Target, a serine/threonine kinase from Annadreamyvirus: MQQLQITSATRIGNREDAQTVAEWDWDSNGFPEGWYYEGEGAQRLVLLSPDGVIYKKEKPGEHQVNVDEYLNYLRTRKVPVKNWRVPRTSLYTIGYESVIAMEYVEGKFDIECQRYGKGYNQECSCNQTPCTAWEWEKPTTLWDIIDLSETNILIEDDGTRVLIDIVA

Starting design, an 83-residue minibinder: DDDDDYVIVAILILERILQHMSKKGHLSADELESYMKKLSKLAKKHKKGDSSAEDELEDFLDDLGKAKGIPDFKSIDDFLDLI

Structure prediction before any mutation:
């Protein structure tokens, strides 16, 4: 029993919502009632639940992406780094599919501060003056674990950097 | 019920851990295949409600820990340092 338990202290999301995401039909003309499209990448669709929780659904033909993200979550939570964090994450299994549930994080994407190059006096969307989001040092402990992409970092109001997509 | 199926989650995580261990050379292709077949059978037993599946999975973990030289094995978390 205890050997099988993963040391996640607190679960996020719930199985009923994960099931809604898993059962959503890619051929449908809309999202489940009360859900929002949050984003999309090459491998996954990201939805926001009515309760304000992120859910990630693998695209057709993709597999093990959500399991890999959860595995990397477990690895990164063992090495806390000051001013950096990974959102609380849970994995749900629905039939043969796995679904990620993840804490919703409000913040500014780091990439927004670098999208136009080196314009002097160019205001960035991070609402910092001067903007220092792109000058921070990457913690090697996190990068060594999961080979992170800089495009998946949000910056919270207090300056904490949040890694919202940790799949290599 | 409405709880996580922590047994199935554990199996999914172990399958990925084993695949990563194989990529790093900690498992032969034959060892990986054998372990993956055992995990698949345990997942099927568990989904059919066979109460022995959980204990057999714990035995699987003990055997894997011994085979890979983890002297104080306590949980799946102990394999995270191998990948």
């Amino acid at each position: 029993m205890q050997q099988l338990q993963i040391t996640s202290a607190t679960r996020i999301g719930n199985r009923e919502d994960a099931q809604t995401v898993a059962e959503w039909d890619w051929d449908s003309n809309g999202f489940p009632e009360g859900w929002y499209y949050e984003g999309e990448g090459a491998q996954r669709l990201v939805l926001l639940s009515p309760d304000g929780v992120i859910y990630k659904k693998e695209k057709p033909g993709e597999h093990q992406v959500n399991v890999d993200e959860y595995l990397n979550y477990l690895r990164t939570r063992k090495v806390p780094v000051k001013n950096w964090r990974v959102p609380r994450t849970s994995l749900y299994t629905i039939g043969y599919e796995s679904v990620i549930a993840m804490e919703y994080v409000e913040g500014k994407f780091d990439i927004e501060c670098q999208r136009y190059g080196k314009g002097y006096n160019q205001e960035c969307s991070c609402n910092q003056t001067p903007c220092t989001a792109w000058e921070w040092e990457k913690p090697t402990t996190l990068w060594d674990i999961i080979d992170l992409s800089e495009t998946n970092i949000l910056i919270e109001d207090d300056g904490t950097r949040v890694l919202i997509d940790i799949v290599a | 019920d409405d709880d996580d199926d922590y047994v199935i989650v554990a199996i999914l995580i172990l399958e990925r851990i084993l695949q990563h261990m194989s990529k790093k050379g900690h498992l032969s292709a034959d060892e990986l295949e054998s372990y993956m077949k055992k995990l698949s059978k345990l997942a099927k037993k568990h989904k059919k409600g066979d109460s022995s599946a959980e204990d057999e999975l714990e035995d699987f973990l003990d055997d894997l820990g011994k085979a890979k030289g983890i002297p104080d094995f306590k949980s799946i978390d102990d394999f995270l340092d191998l990948i």

The site includes the target's N-terminal stretch (M1 to S8), a helical face running from V67 to K78, and a strand around T93. The binder meets it mainly through helices 1, 3 and 4. All structures and changes in binding described here are computed, not measured. Each variant is compared with the template, the best design so far.

## Variant 1: position 61

L61→N is predicted to impair binding severely. In the template, this helix 3 leucine rests against target Q3, while the variant cannot be placed reliably on the target. A smaller, polar side chain probably removes support from the interface or from the binder's own fold.

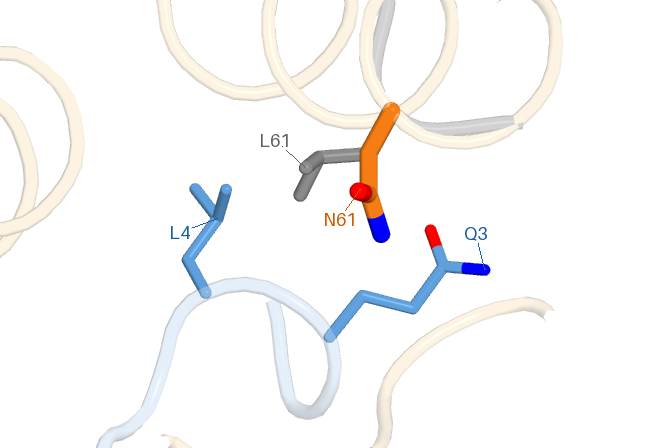
L61→N beside target Q3 and L4, overlaid on the template's pose, with the old side chain gray, the new one orange and target residues blue. The close-ups each come from a single predicted structure, whose polar contacts are dashed; only those that persist from model to model count as bonds in the text.

## Variant 2: positions 4, 10 and 57

With D4→K, A10→R and L57→K, predicted binding is greatly reduced. Binder D4 grazes target R11 and L91, while A10 lies near target L4 and L57 presses against it. No convincing complex emerges. Positive charges around a nonpolar leucine are a plausible cause, though the three changes cannot be separated.

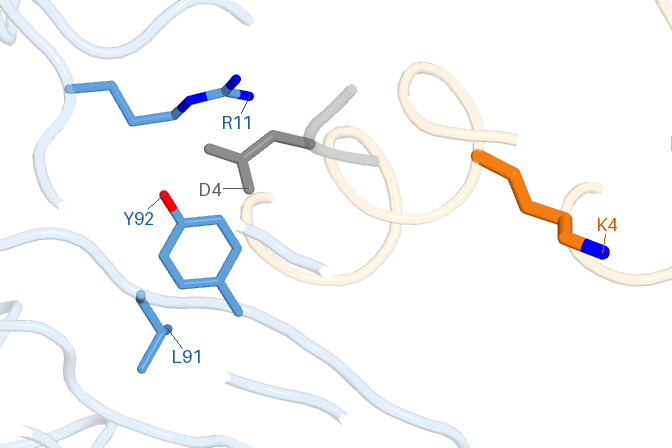
D4→K near target R11, L91 and Y92, overlaid on the template's pose.

## Variant 3: position 62

D62→E is predicted to be beneficial. The helix 3 aspartate hydrogen-bonds to target Q3, whereas the glutamate only brushes it, so the contacts do not explain the gain. Glutamate's greater preference for helices may contribute. This variant becomes the template.

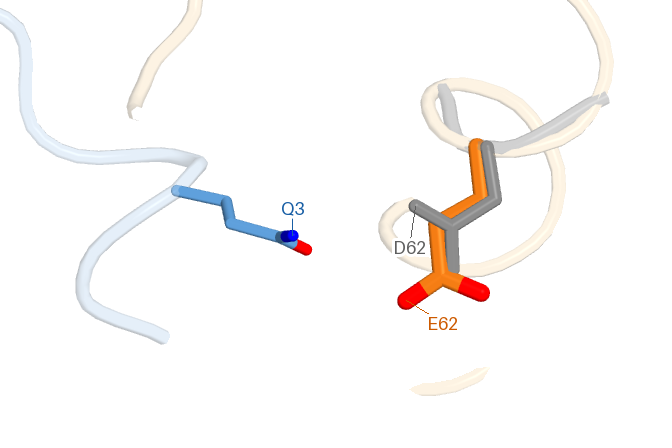
D62→E beside target Q3.

## Variant 4: positions 2 and 83

Together, D2→E and I83→M improve predicted binding. Binder position 2 loses a faint contact with target R15. At the C-terminus, methionine gives up a backbone hydrogen bond to target R75 but stays against that residue and also reaches target L71. Its long, flexible side chain may cover the helix better, although neither change is tested alone. Both are carried forward.

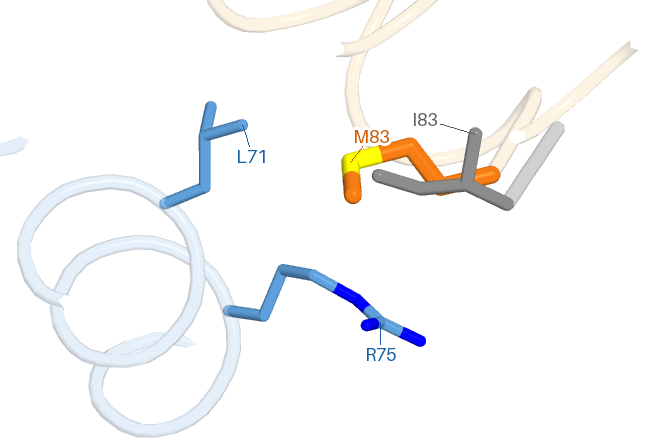
I83→M with target L71 and R75.

## Variant 5: position 77

Predicted binding is improved by D77→E. In helix 4, the aspartate already touches target I6 and hydrogen-bonds to the T7 side chain and the backbone of T7 and S8. Glutamate keeps these interactions and adds a bond to the S8 side chain, while a backbone bond to target K78 is lost. The extra reach probably seats the carboxylate better among the loop's donors. E77 joins the template.

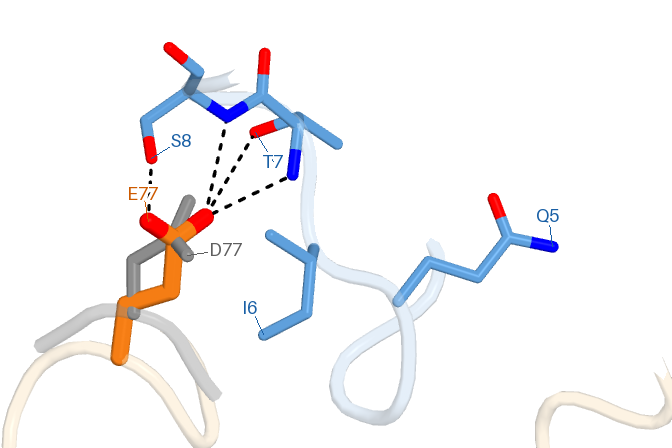
D77→E alongside target Q5, I6, T7 and S8.

## Variant 6: positions 13, 74 and 83

The combination I13→P, K74→V and M83→R is predicted to be strongly deleterious. Binder I13 nestles among target I6, Y70 and L71, K74 skims target Q3, and M83 covers target L71 and R75. The variant's placement is uncertain. Proline could break helix 1, and arginine could be repelled by target R75; either might account for the loss.

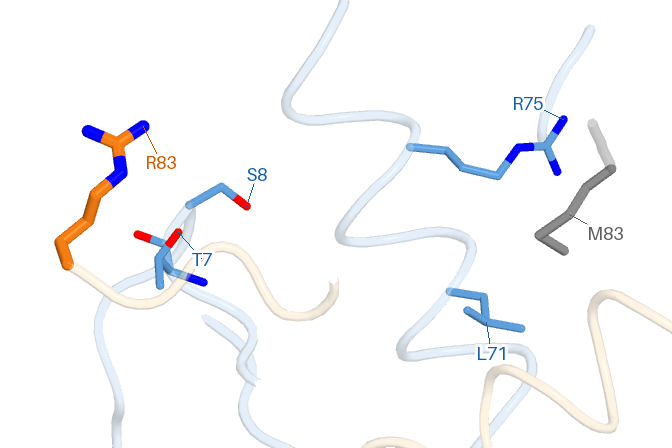
M83→R near target T7, S8, L71 and R75, overlaid on the template's pose.

## Variant 7: position 76

I76→V leaves predicted binding essentially unchanged. Both helix 4 residues touch target L4 and form a backbone-to-backbone hydrogen bond with target Q3. That bond needs no particular side chain, and valine apparently supplies enough nonpolar surface. The template keeps I76.

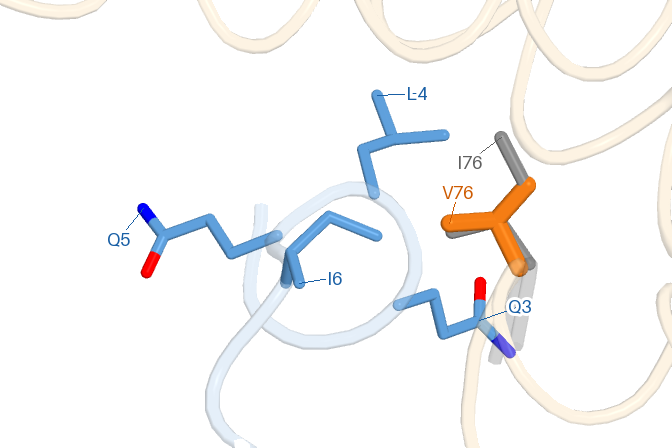
I76→V next to target Q3, L4, Q5 and I6.

## Variant 8: positions 6 and 73

Y6→E with F73→V is predicted to impair binding. The helix 1 tyrosine lies against target L4 and Q5, but glutamate finds no lasting partner. Binder loop position 73 exchanges a slight contact with target Q3 for a backbone hydrogen bond to it. The lost packing may outweigh that bond, or the binder may miss the bulk of F73. Neither change is kept.

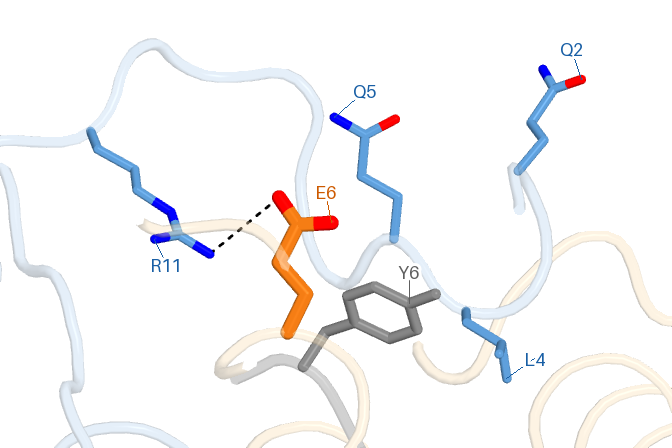
Y6→E near target Q2, L4, Q5 and R11.

## Variant 9: positions 2, 77 and 83

Predicted binding is sharply reduced by E2→W, E77→T and M83→L. Binder position 2 merely trades a glancing contact with target R15 for one with Q5. T77 still touches target I6 but loses the hydrogen bonds to T7 and S8, and L83 keeps target R75 but not L71. These losses involve contacts strengthened in variants 4 and 5, though their separate costs are unknown.

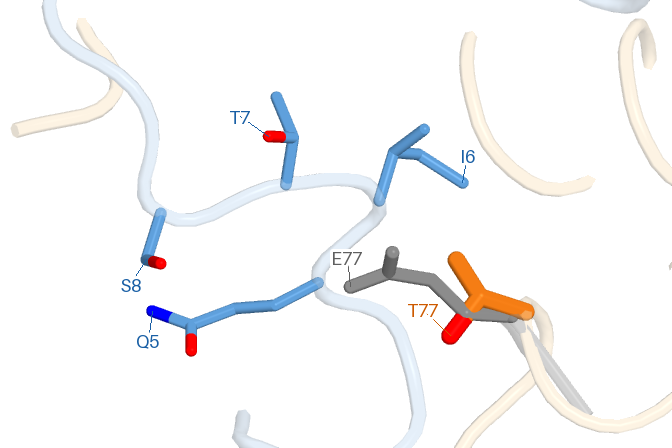
E77→T alongside target Q5, I6, T7 and S8.

## Variant 10: position 17

I17→V is predicted to be highly deleterious. Both helix 1 residues touch target L71, so the local contacts do not explain so large an effect. Elsewhere, binder I8 and A43 lose target Y96, and binder L61 loses target L4, suggesting that the smaller side chain shifts how the helices sit. I17 stays.

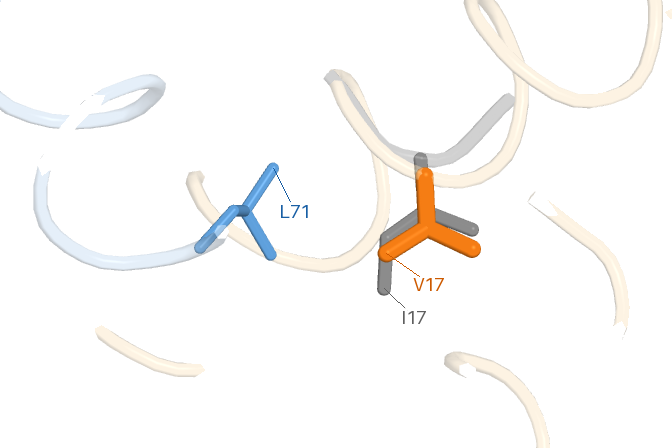
I17→V beside target L71.

## Variant 11: position 80

L80→Q greatly reduces predicted binding. The helix 4 leucine lies against target L74 and R75, and with glutamine no dependable binding arrangement is found. A polar amide is probably a poor partner for a leucine and the hydrocarbon stem of an arginine.

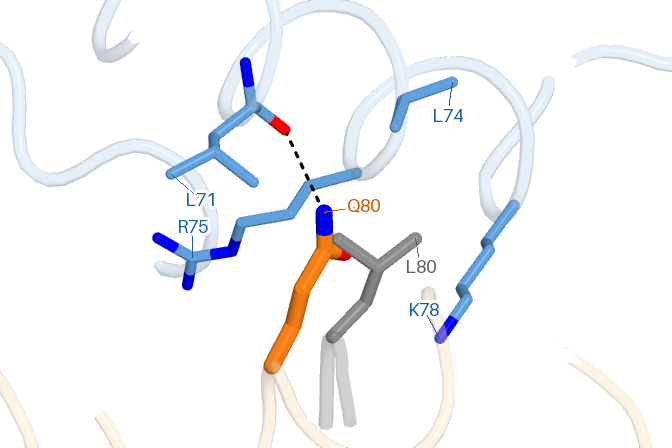
L80→Q with target L71, L74, R75 and K78.

## Variant 12: position 17

With I17→K, predicted binding is heavily reduced. Isoleucine offers target L71 a nonpolar partner, whereas the lysine variant has no well-defined position on the target. Since valine also fares badly, this position seems sensitive to size and shape as well as polarity.

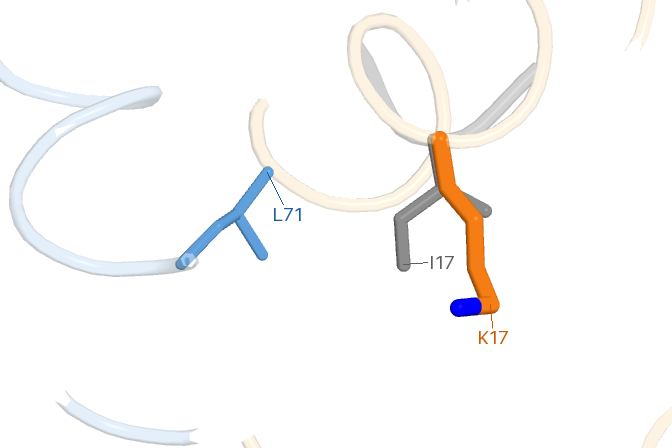
I17→K near target L71, overlaid on the template's pose.

## Variant 13: positions 43, 74 and 80

A43→I, K74→P and L80→N are together predicted to impair binding severely. Binder A43, in helix 2, touches target Y96, K74 is marginal to target Q3, and L80 meets target L74 and R75. The complex can no longer be modelled with confidence. Another amide at position 80 echoes variant 11, but crowding at 43 or a stiffened loop at 74 could also contribute.

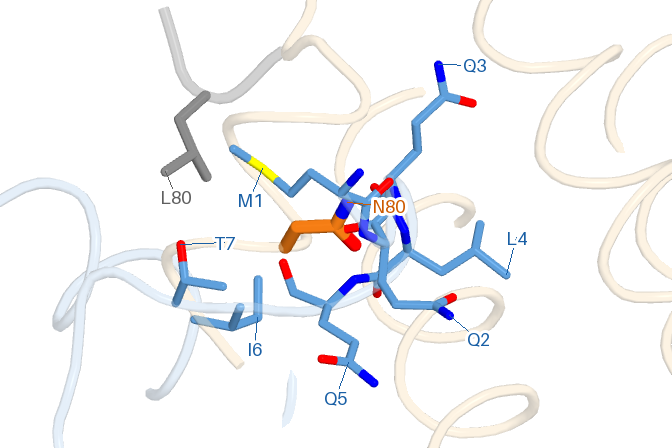
L80→N overlaid on the template's pose, with target residues M1 through T7.

## Variant 14: positions 5, 6 and 13

D5→H, Y6→V and I13→L, all in helix 1, are together predicted to improve binding. Where aspartate only grazes target T93, histidine hydrogen-bonds to it and leans on target Y92. Valine keeps target L4 and Q5 and adds M1, while leucine retains target I6, Y70 and L71. The new contacts plausibly help, but no single change can be credited. All three enter the template.

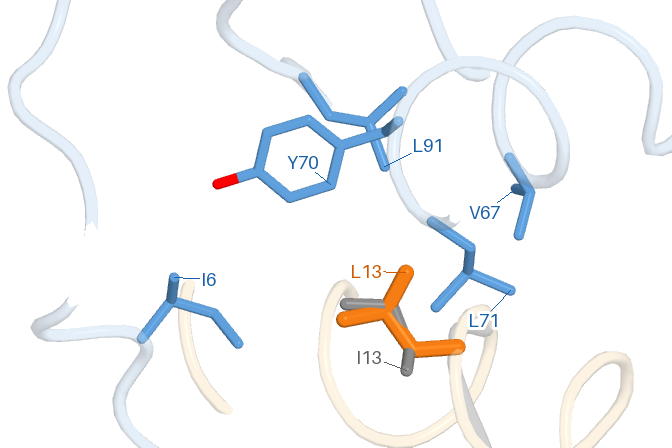
I13→L among target I6, V67, Y70, L71 and L91.

## Variant 15: positions 10 and 15

The pair A10→T and E15→Y is predicted to be strongly deleterious. Binder A10 fits against target L4, whereas threonine loses that contact and only brushes target I6. Y15 lacks even glutamate's slight contact with target Q64. Binder V6 also loses target M1 and Q5, so a branched residue at 10 may displace helix 1, although Y15 could share the blame. Neither change is kept.

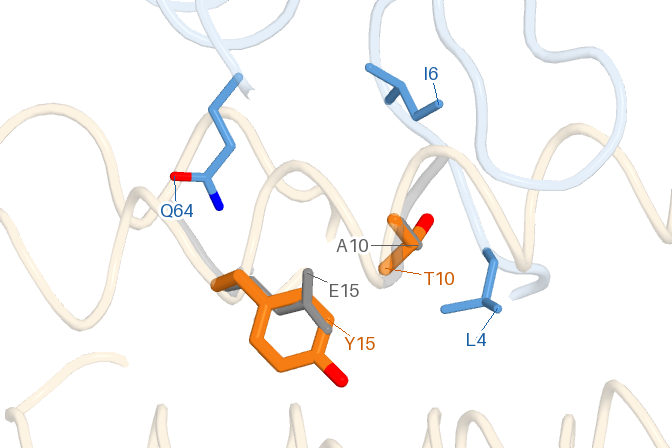
A10→T and E15→Y with target L4, I6 and Q64.

## The resulting design

Variant 14 is the best overall, combining D2→E, D5→H, Y6→V, I13→L, D62→E, D77→E and I83→M. Its predicted binding is greatly improved over the start, and its interface is modelled with confidence.

Final sequence: DEDDHVVIVAILLLERILQHMSKKGHLSADELESYMKKLSKLAKKHKKGDSSAEDELEDFLEDLGKAKGIPDFKSIEDFLDLM

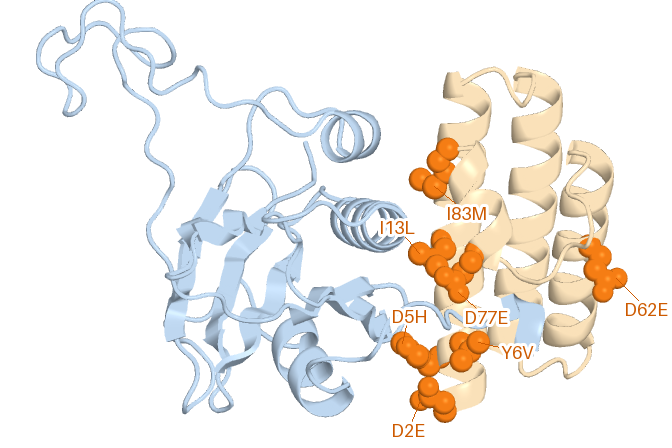
The final complex, with the target pale blue, the binder pale orange and side chains that differ from the start as orange spheres.

## What this target wants

The predictions favor nonpolar cover for two patches. Around target L4, this comes from binder V6, A10, L57, L61 and I76, with valine tolerated at 76. Along the target helix bearing Y70, L71, L74 and R75, it comes from binder L13, I17, L80 and M83. Single changes give the clearest support for leucine at 61 and 80 and isoleucine at 17.

Polar contacts border these patches. Glutamate is favored over aspartate at binder position 77, where it bonds to target T7 and S8, and at 62, beside target Q3. The final model also pairs binder H5 with target T93, R16 with target D68, and E58 with the backbone of target M1.

The predictions argue against polar replacements at binder positions 17, 61 and 80, and against shortening I17. More tentatively, because the changes come in groups, they disfavor charge facing target L4, larger residues at 10, proline within helix 1, and a short, neutral side chain at 77.